# Side-chain changes in a minibinder against ribonuclease VapC

The target is ribonuclease VapC from Collinsella: MSGAPLKIMVDANVWVDSFCVDHAESLAARAFIGRAAESGATLLFPVHIAKDVLYVVQHELKRRVIAKKGSVDEASARAIGEAALAFVRNMTENATAVGADASDLWLANKYLTLHHDYEDNLVLAACRRAGADYLVTNDRKLLEHADLAAKTPRQMMPILALAERGVAAIG

The starting minibinder has 68 residues: SSLRDLGRALLRVFAHAGPVDGRLAEEYVERLRRARSARELRRAKESAKRFLRRQNDAAYRQFSAGVS

All structures and binding effects described here are computed rather than measured, and only experiments could confirm them.

## The two ends of helix 1

What does D5L do near the start of the binder's helix 1? It is predicted to be beneficial. D5 forms a salt bridge with target R89, whereas leucine only grazes target A86 and R89. Nearby, binder S2 gains a hydrogen bond to the backbone of target N90. That bond may contribute, though the contacts do not clearly explain the gain. This mutant becomes the current lead.

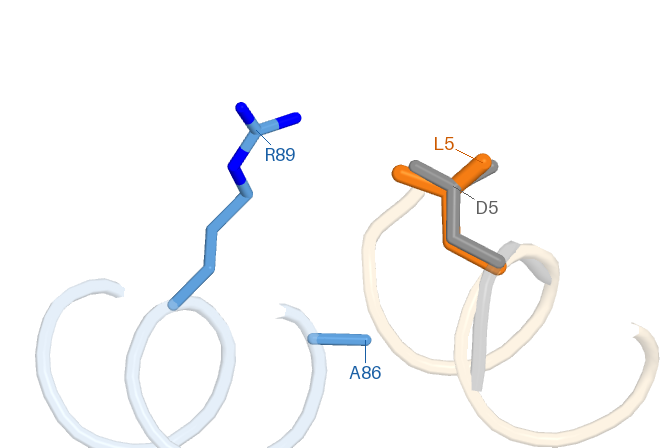
D5L beside target A86 and R89, with the old side chain in gray, the new one in orange and target residues in blue. Each close-up shows one of several predicted models, with close polar atoms joined by dashes; the discussion ignores those that don't recur across predictions.

How does H16K fare at the other end of that helix? Predicted affinity is far lower, and the current lead keeps H16. The histidine rests against target A75 and S76 and has a backbone hydrogen bond with target K69. The lysine mutant cannot be placed reliably on the target, so there are no new contacts from which to read a cause.

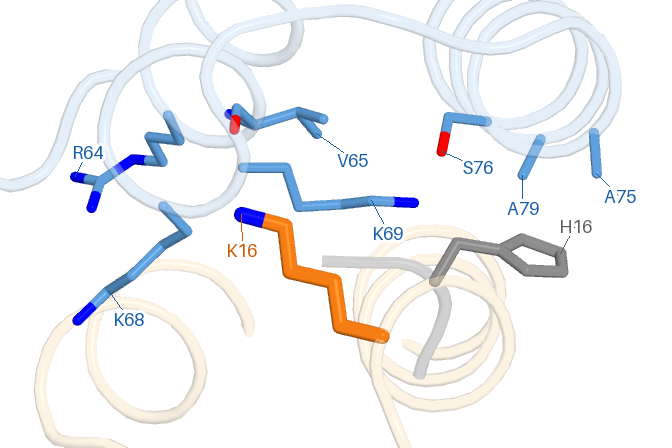
H16K laid onto the earlier design's pose, with target residues including K69, A75 and S76.

## Helix 4 and the middle of helix 1

What happens with A58W in the binder's helix 4? This mutant is predicted to bind far better. Alanine hardly reaches target R64, while tryptophan lies against both L61 and R64 of the target. Binder R61 also gains contact with target V21, although binder S2 loses its new backbone hydrogen bond and binder L10 loses contact with target L61. The broad ring probably covers surface that a methyl group leaves exposed. W58 joins L5 in the current lead.

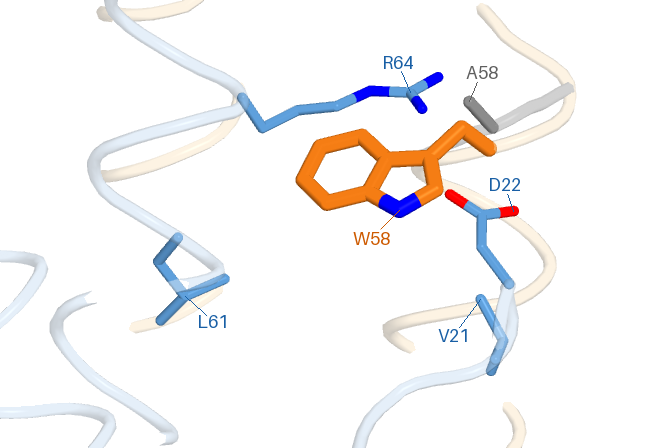
A58W with target V21, D22, L61 and R64.

Does R12K, an exchange of positive side chains in the binder's helix 1, make a difference? It is predicted to be neutral. R12 only brushes target A79 and E82, and lysine forms a salt bridge with E82. An exposed charge pair often yields little because it competes with water, which may be the case here. The current lead retains R12.

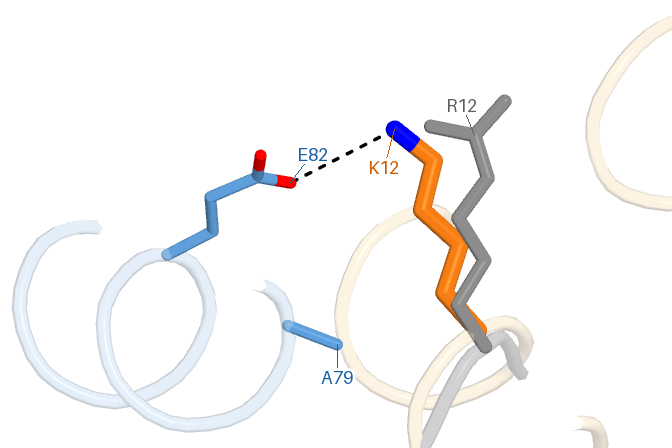
R12K near target A79 and E82.

What is the effect of W58Q, which puts an amide in place of the binder's ring? The change is predicted to be severely damaging. Glutamine makes a hydrogen bond to target D22 but gives up the tryptophan's packing against target L61 and R64. A polar contact seems a poor substitute for that covered surface, and W58 stays.

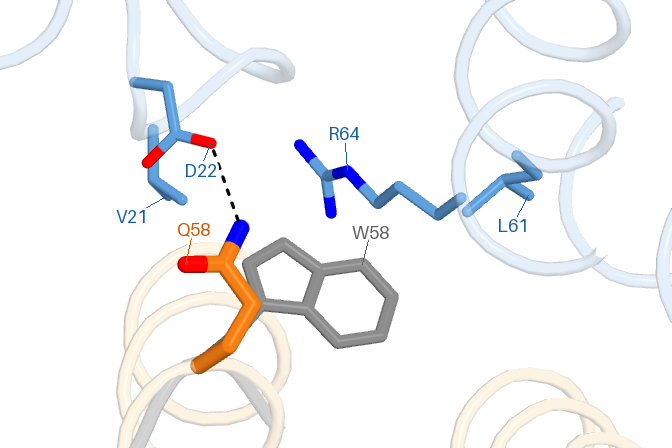
W58Q among target V21, D22, L61 and R64.

How does the binder respond to Q62N, one turn further along helix 4? It is predicted to bind far worse, so Q62 remains. Glutamine sits against target F19 and V21 and hydrogen bonds to the F19 backbone. Asparagine, shorter by one carbon, keeps only the V21 contact, which suggests that reach matters.

Binder W58 gains a hydrogen bond to target D22, but helix 1 loosens. Binder L10 and A17 lose their contacts with target A83 and V65, respectively, and the backbone hydrogen bond between binder H16 and target K69 disappears.

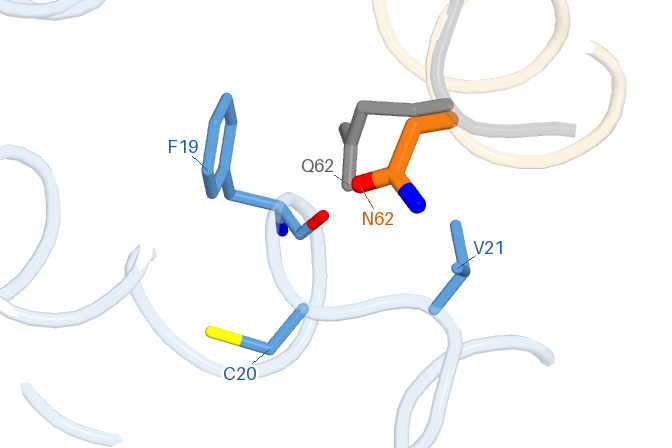
Q62N next to target F19, C20 and V21.

## The loop after helix 1 and the helical faces

What does P19D do in the loop that follows the binder's helix 1? It is predicted to be highly advantageous. Proline makes only glancing contact with target K68, whereas aspartate forms salt bridges with both R64 and K68. Placing a negative charge by two positive residues on successive turns of a target helix is the likely source of the gain.

The surrounding contacts also adjust. Binder L10, A17 and W58 pick up packing with target L61, K68 and V21, respectively, while W58 leaves target L61 and binder H16 loses its backbone bond with target K69. The current lead now carries D5L, A58W and P19D.

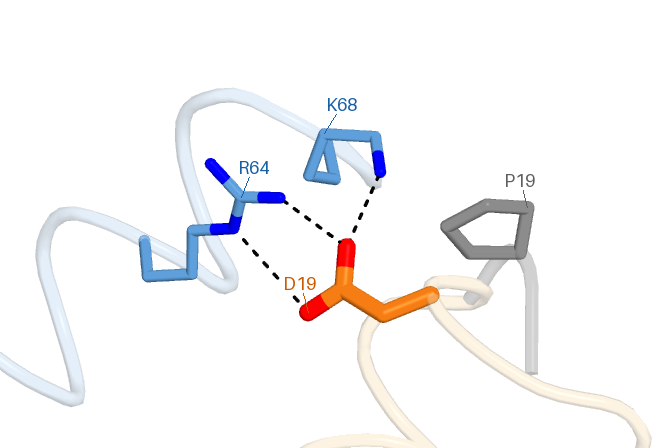
P19D with target R64 and K68.

What follows from V13A in the binder's helix 1? This change is expected to hurt greatly. Valine nestles against the nonpolar target residues L61, A79 and I80, while alanine holds no lasting contact. The binder shifts on the target, and its S2, L3 and L6 lose their packing with target R89, N90 and A83, respectively. V13 appears to help seat the whole helix, and it is retained.

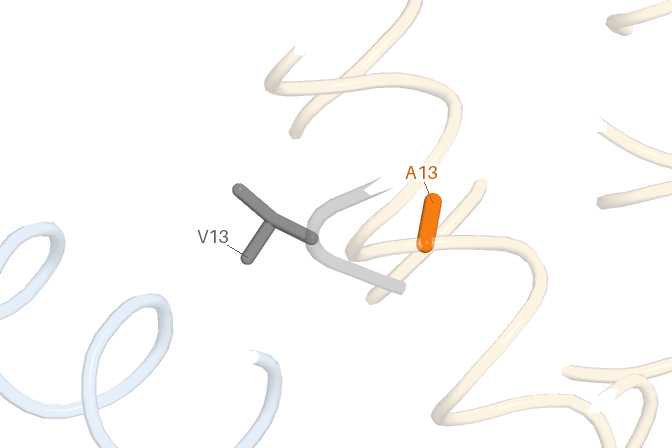
V13A, with the old binder laid onto the new pose and no target residue close enough to be drawn.

How does W58Y, with a different aromatic ring in helix 4, compare with the current lead? Predicted affinity is about the same. Tyrosine preserves the packing against target V21 and R64 but lacks the hydrogen bond that tryptophan now makes to target D22. This suggests that the ring matters more than the bond. The current lead keeps tryptophan.

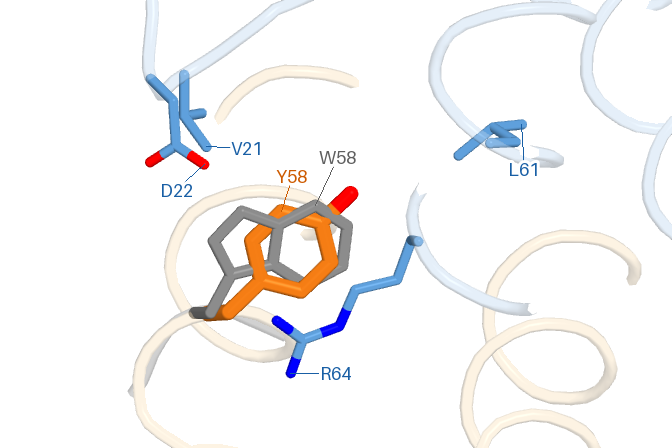
W58Y beside target V21, D22, L61 and R64.

What comes of A9S, which adds a hydroxyl midway along the binder's helix 1? It is predicted to be tolerated, without a clear gain. Like alanine, serine fits against target E82 and A83, and it adds a hydrogen bond to the A83 backbone. Binder L5 also settles against target A86. The cost of taking a hydroxyl out of water may offset these additions, and the change is not carried forward.

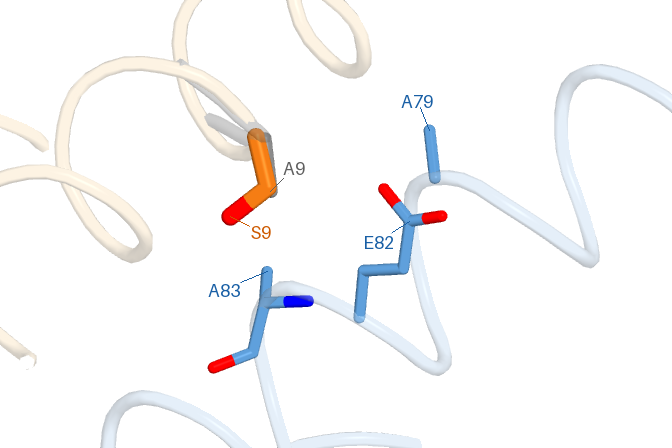
A9S with target A79, E82 and A83.

Does H16R, late in the binder's helix 1, alter binding? Its predicted effect is neutral, and H16 stays. Arginine keeps the histidine's contacts with target A75 and S76 and adds a salt bridge to target D73. Positive charge alone is therefore unlikely to explain the result for H16K, although that change was made before W58 and D19 were present.

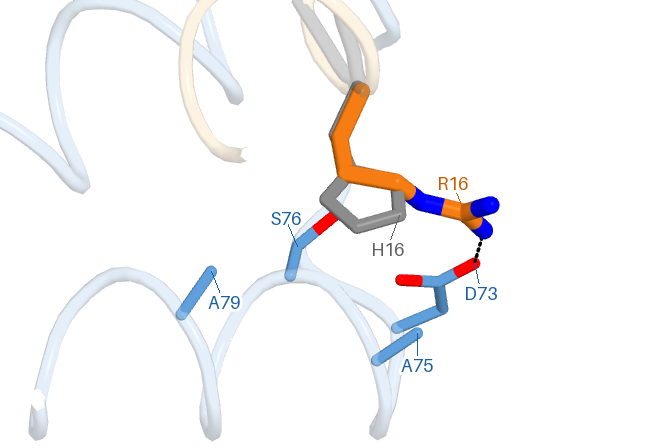
H16R near target D73, A75, S76 and A79.

What about W58R, which brings a positive charge to the binder's helix 4? The mutant is predicted to bind worse. Arginine still lies against target R64 and replaces the hydrogen bond to target D22 with a salt bridge, but its charge is close to the like charge of R64. Packing with target V21 is lost, as is the contact of binder L10 with target F19. Repulsion and the missing ring probably outweigh the salt bridge, and W58 remains.

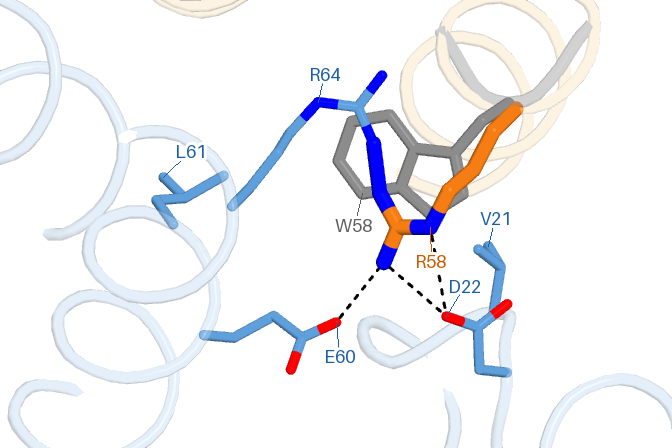
W58R among target V21, D22, E60, L61 and R64.

## The edges of the helix 1 interface

Does it matter if L3V shortens a side chain near the binder's N terminus? Predicted affinity is essentially unchanged. Leucine leans on target N90 and valine scarcely reaches it, so this contact seems to contribute little. The current lead keeps L3.

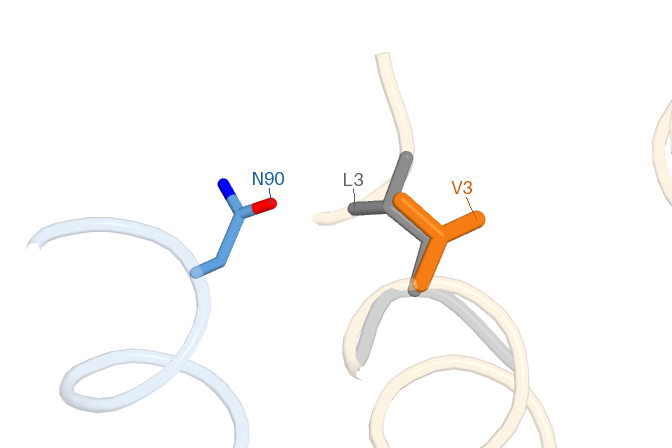
L3V beside target N90.

What does A17D do at the far end of the binder's helix 1? It is predicted to be strongly deleterious and is not adopted. Alanine tucks against target V65 and K68, while the mutant has no dependable bound structure. One possible reason is that a carboxylate is too large and polar for the space beside V65, even with a lysine nearby.

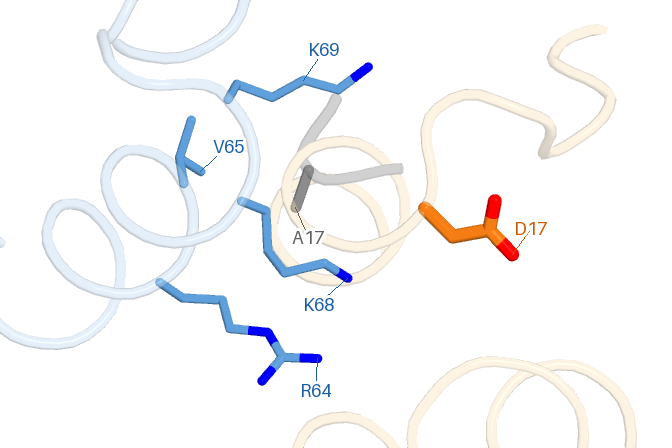
A17D laid onto the earlier design's pose, with target R64, V65, K68 and K69.

What happens when L5D restores the binder's starting residue at position 5? The change is predicted to be neutral, so L5 stays. Aspartate recovers the salt bridge with target R89 in place of leucine's faint contacts with target A86 and R89. Leucine's earlier predicted advantage is not apparent with W58 and D19 present, so it may depend on the rest of the interface.

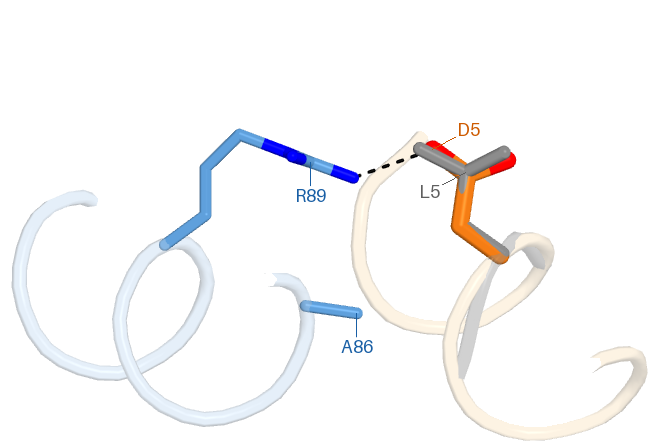
L5D next to target A86 and R89.

How does S2F fare at the very start of the binder's helix 1? It is expected neither to help nor to hurt. Serine contacts target R89 and N90 and hydrogen bonds to target N90 and E93. Phenylalanine gives up those bonds and lies against all three residues, apparently an even trade. S2 is retained.

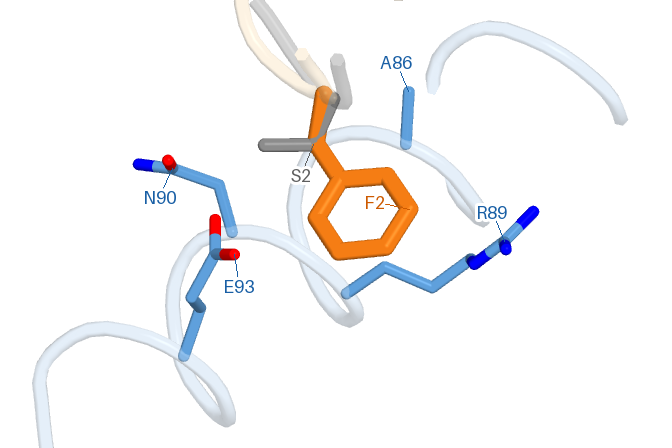
S2F with target A86, R89, N90 and E93.

## The interface as a whole

The best design of the series combines D5L, P19D and A58W. It has a confidently modelled interface and is predicted to bind far better than the starting minibinder.

Its sequence is: SSLRLLGRALLRVFAHAGDVDGRLAEEYVERLRRARSARELRRAKESAKRFLRRQNDWAYRQFSAGVS

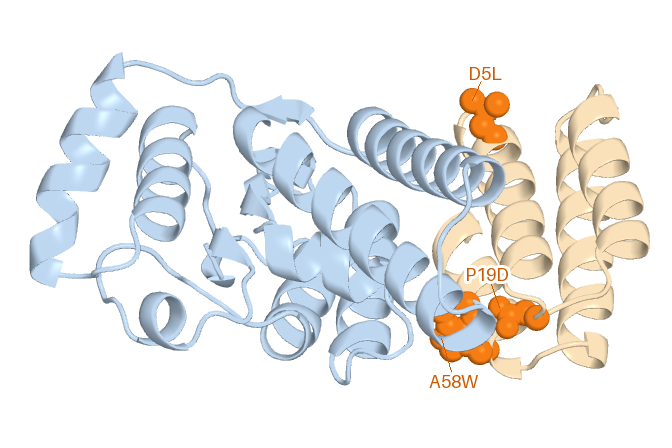
The whole final complex, with the target in pale blue, the binder in pale orange and the side chains that differ from the start as orange spheres.

What does this target want from a binder? The predictions favor a nonpolar face on helix 1, where binder L6, L10 and V13 cover a target surface that includes L61, I80, A83 and F87. Of these binder residues only V13 is varied, and it appears to need more bulk than alanine offers. A small side chain, alanine or serine, suits position 9.

Beyond that helix, the predictions favor aspartate at binder position 19 to pair with target R64 and K68, an aromatic ring at 58 to cover target V21 and R64, and glutamine at 62 to reach the backbone of target F19. Binder positions 2, 3, 5 and 12 look more forgiving, and added salt bridges from positions 5, 12 or 16 bring no predicted gain.

The changes they disfavor in the binder are shortening V13 or Q62, placing aspartate at 17 or lysine at 16, and having alanine, glutamine or arginine instead of the ring at 58.